The binder covers a mostly helical surface of a bacterial transcriptional regulator of the BadM/Rrf2 family, where valine and phenylalanine side chains lie among polar and charged ones. It is a 64-residue minibinder that meets this surface with three helices and adjoining loops.

Target sequence: MRITTRGRYALRATLALARLSMDGSPVSISRLSEKEQISSVFLEQIFFKLRKAGIVESIRGPGGGFKISQPLDQITIKNVLDAAGEGLVLSPCGNIKKSCSHLNDCISYAIWAEATELVNNFFSSMTLGSIIKKYSAQFDNNIASCKD

Starting binder sequence: QYDYPKPQTPEEQKQFLEGNIPDEFIDDIRNSDKDDADFLFSLGYRAYRGNPEIIRRLEEARKQ

Backbone model:
């Protein structure tokens, strides 16, 4: 099981948007594309999905772009991954539906389902706000250490 | 034929293809209302440039 490129890019783009738009100003697709090295077309798809999920809103006109549409502490990492269409399932086969002809396969599937729930609960406990707070001191220290 | 946005670079197209299975993208078009389907079609046209089979499928899905 792995997180796809779409899920990874959705998370990176959303975090970057949240940080860059903290002053309330929208952030353009081209700025996010340059900062995160994700194609503009891919970001348009990602933000289309995030907008449909209510995580971001688009601002039209000059100086427009995207911004986070909810309080940062109310948007979980799981919300972002779900909106991107990233189903977090650790089972290699989500299609063990009709057959229990292999008892050990049914038991193995139950183990993977339990692990999947743990992973989803972990991401549900993390918010954009909590992640930004967690690393804010590291960010400030890096800025200070990069100057003469 | 000179009126529209610059095409994706090969690196940008590769990123999109790594994160998007064409069948899933086409299903998104089929399951969307008209305005969303038009947006996704325009996006897909740019994203899958150079693959006429996928472009044909996008066009078919849009008409649904």
């Amino acid at each position: 099981m792995r997180i796809t490129t779409r899920g990874r890019y959705a998370l990176r783009a959303t975090l970057a948007l949240a940080r860059l738009s903290m002053d309330g100003s929208p952030v353009s697709i081209s700025r996010l594309s340059e900062k995160e090295q994700i194609s503009s077309v891919f970001l348009e798809q990602i933000f289309f999905k995030l907008r449909k999920a209510g995580i971001v809103e688009s601002i039209r006109g000059p100086g427009g772009g995207f911004k986070i549409s909810q309080p940062l502490d109310q948007i979980t990492i799981k919300n972002v991954l779900d909106a991107a269409g990233e189903g977090l399932v650790l089972s290699p086969c989500g299609n063990i539906k009709k057959s229990c002809s292999h008892l050990n396969d049914c038991i193995s599937y139950a183990i993977w389902a339990e692990a999947t729930e743990l992973v989803n609960n972990f991401f549900s406990s993390m918010t954009l706000g909590s992640i930004i707070k967690k690393y804010s001191a590291q960010f400030d220290n890096n800025i200070a250490s990069c100057k003469d | 034929q000179y009126d529209y946005p610059k095409p994706q670079t090969p690196e940008e197209q590769k990123q999109f293809l790594e994160g998007n299975i064409p069948d899933e993208f086409i299903d998104d078009i089929r399951n969307s209302d008209k305005d969303d389907a038009d947006f996704l079609f325009s996006l897909g046209y740019r994203a899958y440039r150079g693959n006429p089979e996928i472009i044909r499928r996008l066009e078919e899905a849009r008409k649904q």

All structures and binding outcomes here come from computation, and none has been measured. Each candidate is made from the working design, the best so far, and compared with it. Substitutions are always in the binder, and the partners a binder residue contacts are always in the target.

The binder's Glu18 grazes target Thr5, Ile21 has no steady contact, and Asp28 forms a salt bridge with target Lys49. Does Glu18Asp + Ile21Leu + Asp28Glu compromise binding relative to the starting design?

Prediction: No, it is a predicted improvement, and this candidate becomes the working design. Asp18 forms a salt bridge with target Arg2 and a hydrogen bond to Thr5, Glu28 keeps the Lys49 bridge, and Leu21 has no steady partner. The shorter acid at 18 may place its charge better, though its effect is not isolated.

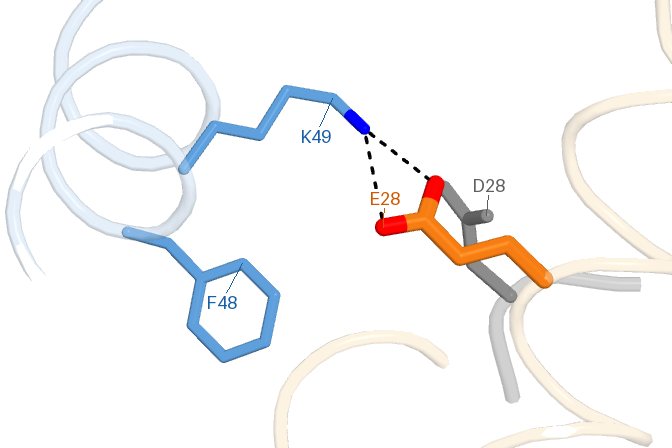
Asp28Glu near target Phe48 and Lys49, with the old side chain gray, the new one orange and target residues blue. Dashes in these pictures mark polar contacts in a single prediction; the discussion ignores those that don't recur across predictions.

The binder's Glu12 rests against target Ser39, Glu28 pairs with Lys49, and Leu40 lies against Phe48. Is Glu12Arg + Glu28Asp + Leu40Ser predicted to strengthen or weaken binding?

Prediction: It is predicted to weaken it greatly. The binder sits differently: Arg12 has no steady contact, Asp28 keeps Lys49 and touches Gln45, and Ser40 hydrogen-bonds to Gln45. Losing leucine's nonpolar contact with target Phe48 may contribute to the shift.

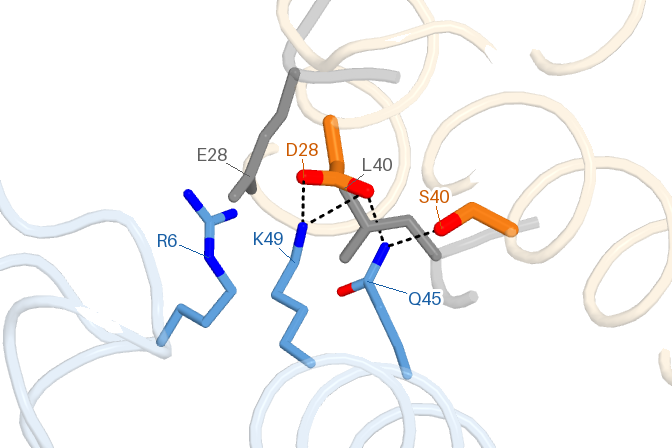
Glu28Asp + Leu40Ser near target Arg6, Gln45 and Lys49, with the old binder overlaid on the new pose.

The binder's Gln8 hydrogen-bonds to target Ser39 and touches Val41, Glu12 also meets Ser39, and Arg46 pairs with Glu44. If we introduce Gln8Ala + Glu12Leu + Arg46Met, should we expect improvement?

Prediction: No, expect a steep decline. The binder cannot be placed reliably, so its new contacts are unknown. These nonpolar replacements cannot supply the hydrogen bond or the salt bridge, a plausible cost.

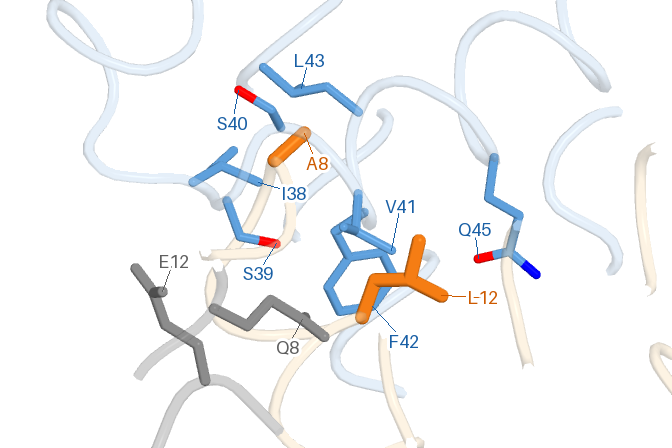
Gln8Ala + Glu12Leu overlaid near target Ser39, Val41 and Phe42.

The binder's Asp3 hydrogen-bonds to target Ser30, while Phe25 brushes Gln45 and Ala47 brushes Val41. Does binding get worse or better with Asp3Ser + Phe25His + Ala47Ser?

Prediction: Much worse, most likely, with no dependable placement. The light contacts at stake do not readily explain so large a drop.

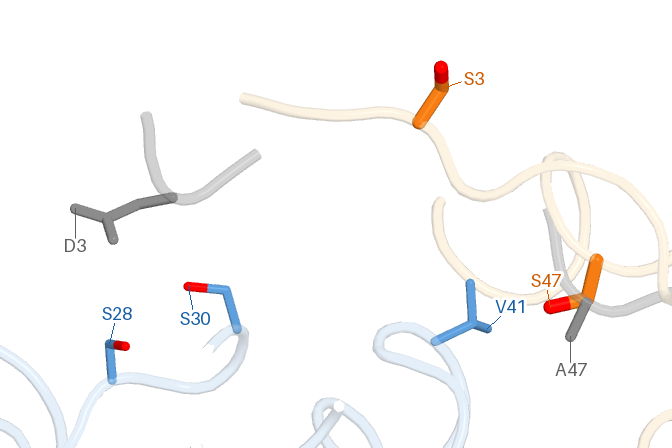
Asp3Ser + Ala47Ser overlaid near target Ser28, Ser30 and Val41.

In the binder's third helix, Arg46 pairs with target Glu44 and Ala47 just reaches Val41. Does Arg46Met + Ala47Asp compromise binding relative to the working design?

Prediction: Yes, predicted binding suffers badly, and the complex is uncertain. Removing a positive charge and adding a negative one may turn attraction to target Glu44 into repulsion.

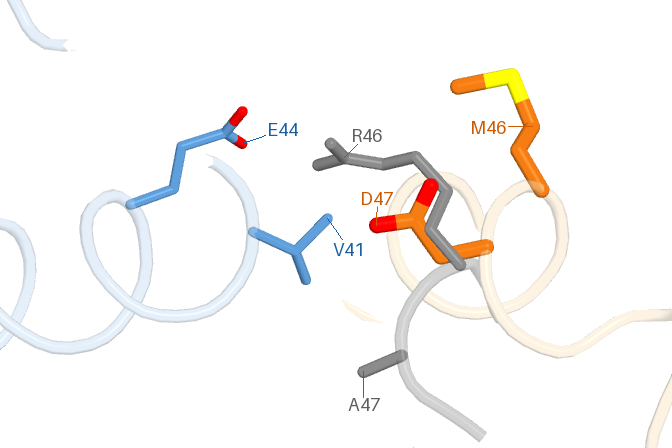
Arg46Met + Ala47Asp overlaid near target Val41 and Glu44.

The binder's Asp18 engages target Arg2 and Thr5, Phe39 lies against Glu44 and Phe48, and Leu40 also meets Phe48. Is Asp18Ser + Phe39Leu + Leu40Phe predicted to strengthen or weaken binding?

Prediction: It is predicted to weaken it sharply, leaving no trustworthy arrangement. Serine lacks the charge for target Arg2, and the swapped hydrophobic residues may fit Phe48 poorly despite their unchanged overall composition.

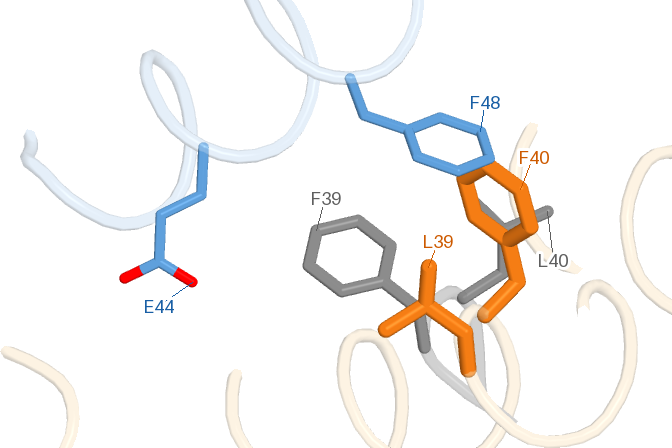
Phe39Leu + Leu40Phe overlaid near target Glu44 and Phe48.

The binder's Pro5 skims target Ser40 and Glu44, Glu28 pairs with Lys49, and Leu43 nestles against Val41, Glu44 and Gln45. If we introduce Pro5Arg + Glu28Asn + Leu43Ala, should the binder improve?

Prediction: No, expect a large decline, with its position unresolved. Alanine probably leaves a gap where leucine sits, and neutral asparagine cannot keep the salt bridge.

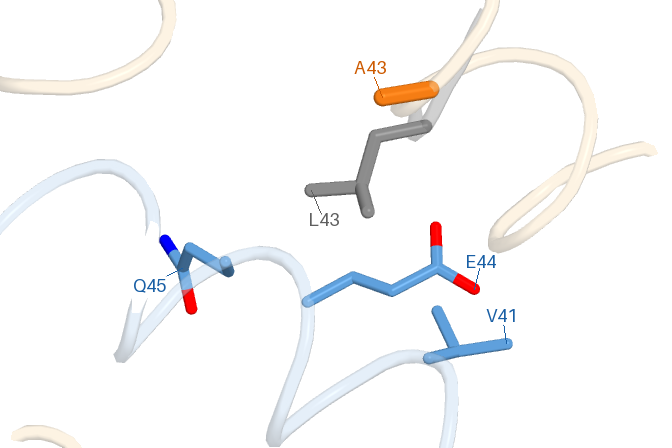
Leu43Ala overlaid near target Val41, Glu44 and Gln45.

The binder's Asp3 bonds to target Ser30, Phe16 presses on Phe42 and Gln45, and Asp18 holds Arg2 and Thr5. Is binding worse or better with Asp3Glu + Phe16Tyr + Asp18Asn?

Prediction: Far worse, most likely, and no clear binding mode emerges. Asparagine keeps aspartate's size but loses its charge, while tyrosine's hydroxyl may be costly to bury against target Phe42.

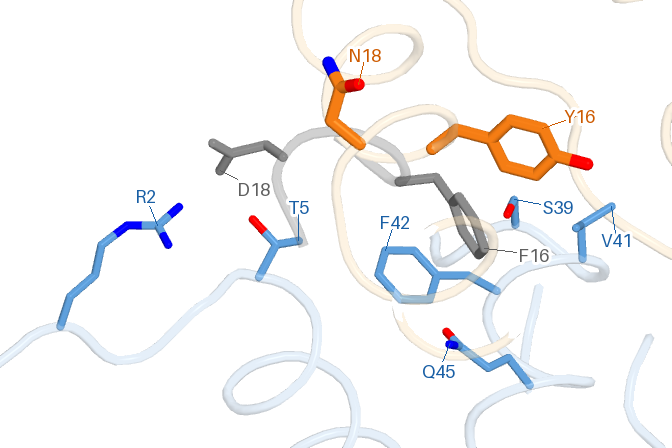
Phe16Tyr + Asp18Asn overlaid near target Arg2, Thr5, Phe42 and Gln45.

The binder's Pro5 lightly meets target Ser40 and Glu44, Asp18 engages Arg2 and Thr5, and Leu43 covers Val41, Glu44 and Gln45. Does Pro5His + Asp18Leu + Leu43Lys compromise binding?

Prediction: Yes, modelled binding falls severely, without a reliable complex. A nonpolar residue at a charged site and a charge beside target Val41 both look like chemical mismatches.

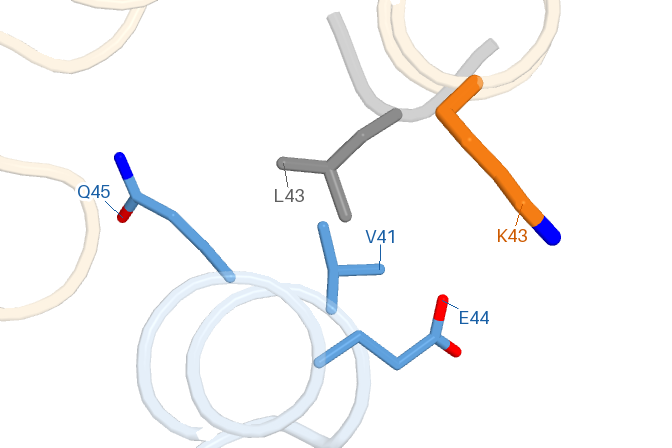
Leu43Lys overlaid near target Val41, Glu44 and Gln45.

In the binder's opening loop, Asp3 hydrogen-bonds to target Ser30 and Pro5 grazes Ser40 and Glu44. Is Asp3Glu + Pro5Ser predicted to strengthen or weaken binding?

Prediction: It is predicted to strengthen it, and both substitutions join the working design. Glu3 only brushes target Ser30 and Ser40, and Ser5 has no steady partner, so the contacts do not explain the gain. The result does suggest that Asp3Glu is not the main problem in the earlier candidate containing it.

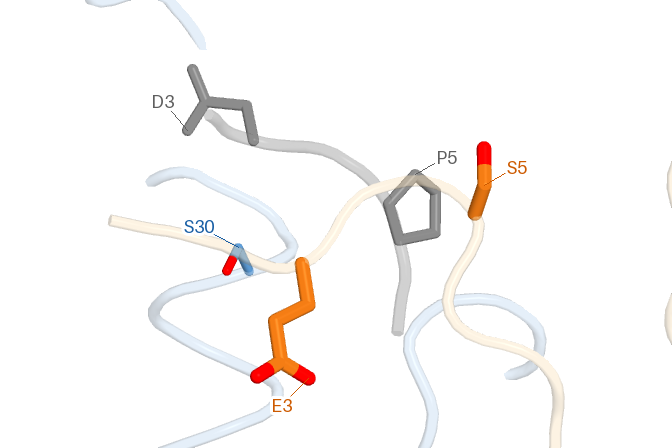
Asp3Glu + Pro5Ser near target Ser30, with the old binder overlaid on the new pose.

The binder's Ser5 has no steady contact, Gln8 bonds to target Ser39 and touches Val41, and Phe16 meets Phe42 and Gln45. If we introduce Ser5Pro + Gln8Met + Phe16Trp, should we expect improvement?

Prediction: Yes, improvement is expected, and all three are carried forward. Trp16 spans target Val41, Phe42 and Gln45, Met8 rests on Val41, and Pro5 has no steady partner. Elsewhere, binder Gln15 and Asp18 gain hydrogen bonds with Thr5, while Asn20 loses one to Arg6. The larger ring and the methionine may together cover the nonpolar patch more fully.

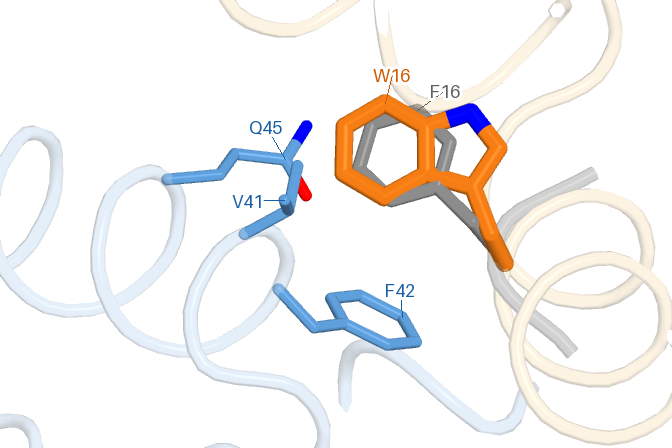
Phe16Trp near target Val41, Phe42 and Gln45.

The binder's Gln15 hydrogen-bonds to target Thr5 and Tyr9, Asn20 bonds to Gln45, and Arg46 touches Val41 and pairs with Glu44. Does binding get worse or better with Gln15Arg + Asn20Gly + Arg46Asp?

Prediction: Much worse, most likely, with no settled placement. The charge reversal at 46 probably repels target Glu44, and glycine has no side chain to offer Gln45.

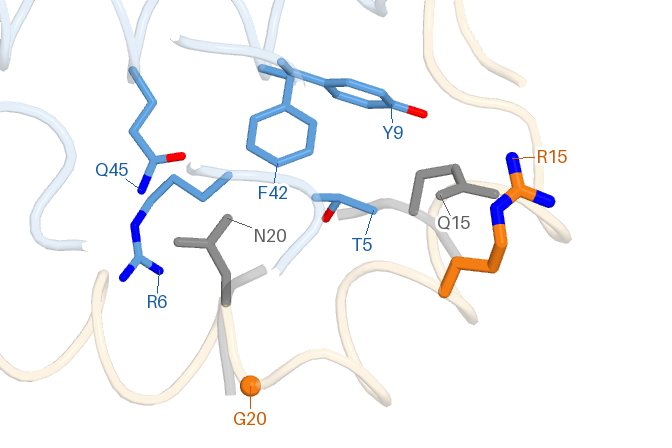
Gln15Arg + Asn20Gly overlaid near target Thr5, Tyr9 and Gln45.

The binder's Asp18 holds target Arg2 and Thr5, Asn20 bonds to Gln45, and Asp36 touches Phe48 and pairs with Lys52. Does Asp18Glu + Asn20Tyr + Asp36Ser compromise binding?

Prediction: Yes, a large loss is predicted, and the new contacts cannot be read reliably. Serine gives up the charge facing target Lys52, while the longer residues at 18 and 20 may overshoot their partners.

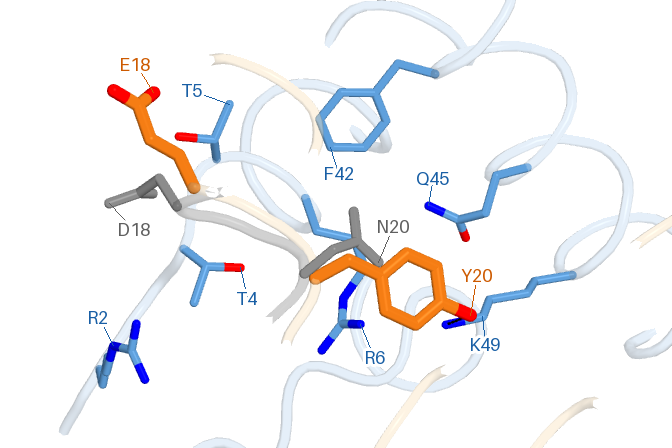
Asp18Glu + Asn20Tyr near target Arg2, Thr5 and Gln45.

The binder's Trp16 covers target Val41, Phe42 and Gln45, Gly19 bonds through its backbone to Thr5 and Arg6, and Asp36 meets Phe48 and Lys52. Is Trp16Phe + Gly19Met + Asp36Phe predicted to strengthen or weaken binding?

Prediction: It is predicted to weaken it greatly, leaving the arrangement uncertain. A side chain at 19 may block the backbone's close approach, on top of a smaller ring at 16 and a lost charge at 36.

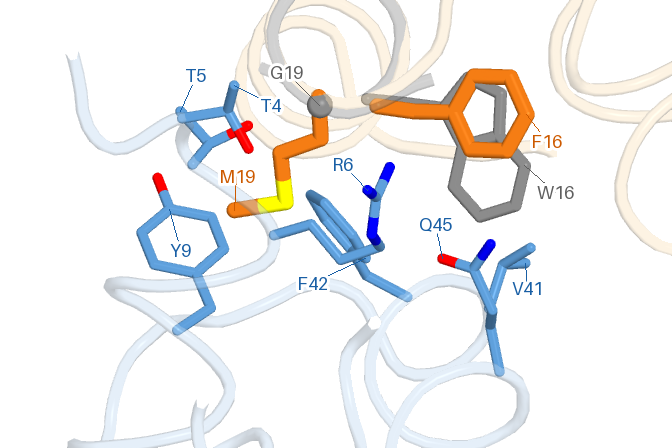
Trp16Phe + Gly19Met overlaid near target Thr5, Arg6, Val41 and Phe42.

The binder's Met8 rests on target Val41, Gln15 bonds to Thr5 and Tyr9, and Gly19 bonds to Thr5 and Arg6. If we introduce Met8Phe + Gln15Glu + Gly19Met, should the binder improve?

Prediction: No, expect a steep decline and no credible docking. Crowding at 19 is again a suspect, and glutamate, unlike glutamine, normally cannot donate a side-chain hydrogen bond.

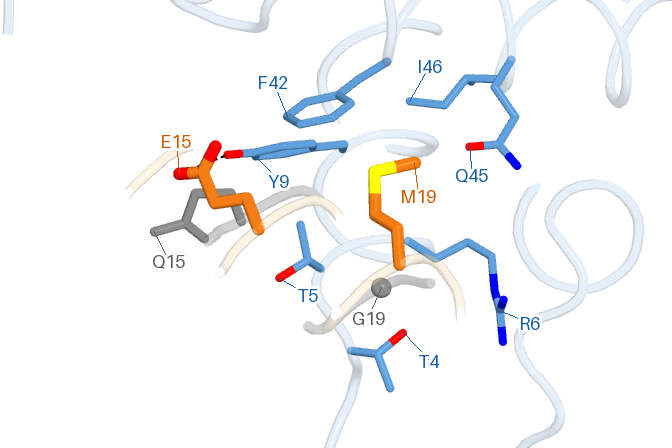
Gln15Glu + Gly19Met near target Thr5, Arg6 and Tyr9.

The binder's Met8 touches target Val41, Asn20 bonds to Gln45, and Asp36 meets Phe48 and Lys52. Is binding worse or better with Met8Leu + Asn20His + Asp36Ser?

Prediction: Far worse, most likely, with the binder's position in doubt. Losing the Lys52 salt bridge may matter, and histidine's ring may not reproduce asparagine's bonding geometry.

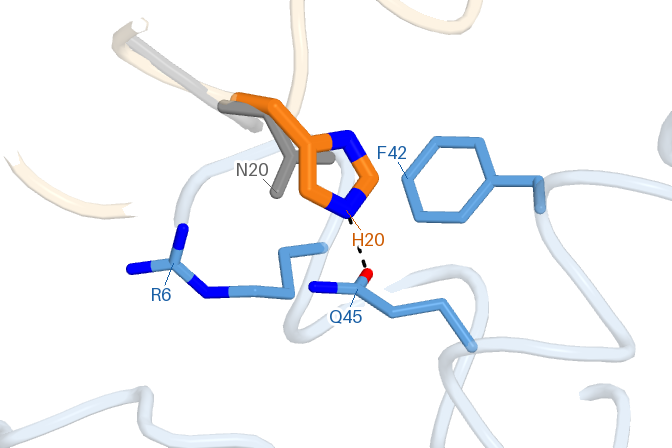
Asn20His near target Arg6, Phe42 and Gln45.

The binder's Trp16 and Leu43 share target Val41 and Gln45, and also touch Phe42 and Glu44, respectively. Does Trp16Asn + Leu43Ile compromise binding?

Prediction: Yes, computed binding drops heavily, and no dependable complex forms. Small, polar asparagine probably uncovers the nonpolar patch, and isoleucine, branched nearer the backbone, may fit differently from leucine.

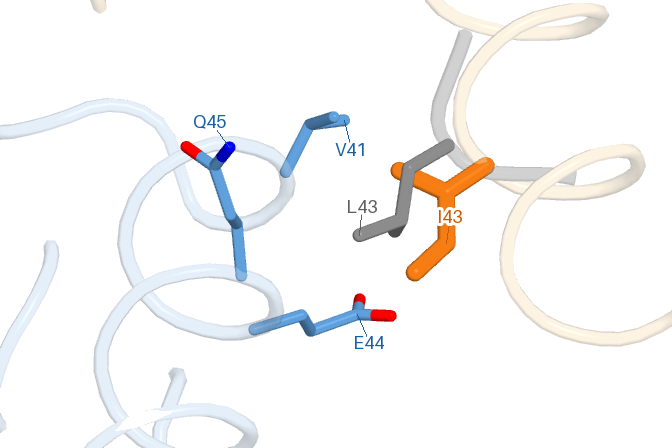
Leu43Ile overlaid near target Val41, Glu44 and Gln45.

The binder's Met8 touches target Val41, Trp16 covers Val41, Phe42 and Gln45, and Glu28 pairs with Lys49. Is Met8Gln + Trp16Phe + Glu28Asp predicted to strengthen or weaken binding?

Prediction: It is predicted to weaken it greatly, although these restored starting residues keep the same partners. Elsewhere, binder Glu24 and Asp36 gain salt bridges with target Arg6 and Arg51, respectively, but Gln15 loses its hold on Thr5 and Asp18 its bridge to Arg2. The substitutions may subtly reseat the first helix, with a cost the new bridges do not repay.

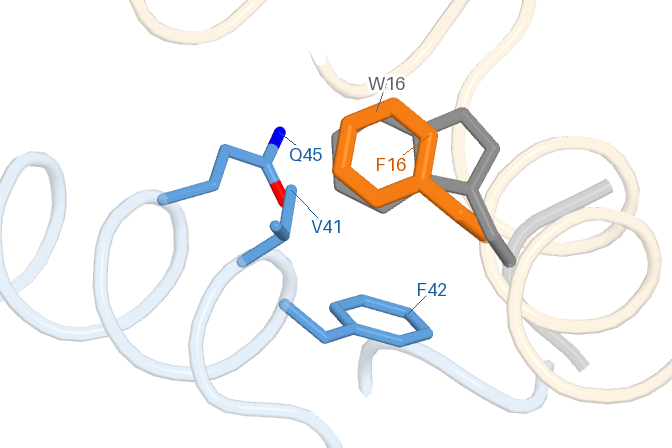
Trp16Phe near target Val41, Phe42 and Gln45.

The binder's Met8 and Arg46 touch target Val41, Arg46 also pairs with Glu44, and Gln15 bonds to Thr5 and Tyr9. If we introduce Met8Thr + Gln15Trp + Arg46Met, should we expect improvement?

Prediction: No, expect a large decline, without a reliable placement. Tryptophan may be too bulky beside target Tyr9, and methionine cannot form the Glu44 salt bridge.

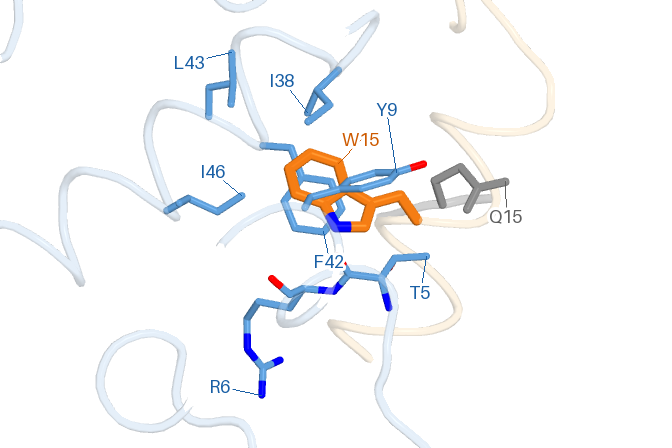
Gln15Trp overlaid near target Thr5, Arg6, Tyr9 and Phe42.

The best design overall carries Asp3Glu + Gln8Met + Phe16Trp + Glu18Asp + Ile21Leu + Asp28Glu, with position 5 back at its original proline. It is predicted to bind far better than the start, and its interface is modelled with confidence.

Final binder sequence: QYEYPKPMTPEEQKQWLDGNLPDEFIDEIRNSDKDDADFLFSLGYRAYRGNPEIIRRLEEARKQ

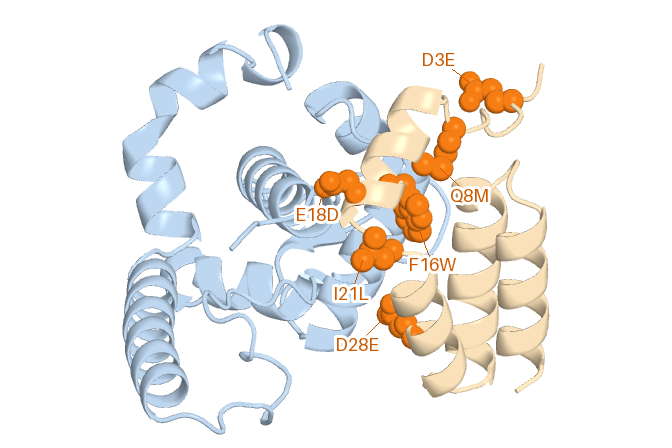
The whole final complex, with the target pale blue, the binder pale orange and side chains that differ from the start as orange spheres.

For this target, the predictions favor a fitted hydrophobic center: binder Trp16 over target Val41, Phe42 and Gln45, Met8 and Leu43 against Val41, and Phe39 and Leu40 against Phe48. Near the target's amino terminus, they favor a short acid at binder position 18 for Arg2 and Thr5, glutamine at 15 for Thr5 and Tyr9, and glycine at 19 for backbone bonds to Thr5 and Arg6. Around the center they favor complementary polar groups, with binder Asn20 facing target Gln45, Glu28 facing Lys49, Asp36 facing Lys52 and Arg46 facing Glu44.

Because the substitutions come in groups, each single preference remains an inference. Taken together, the predictions argue against shrinking the central hydrophobic residues or making them polar, adding bulk at binder positions 15, 19 and 20, and neutralizing or reversing the paired charges.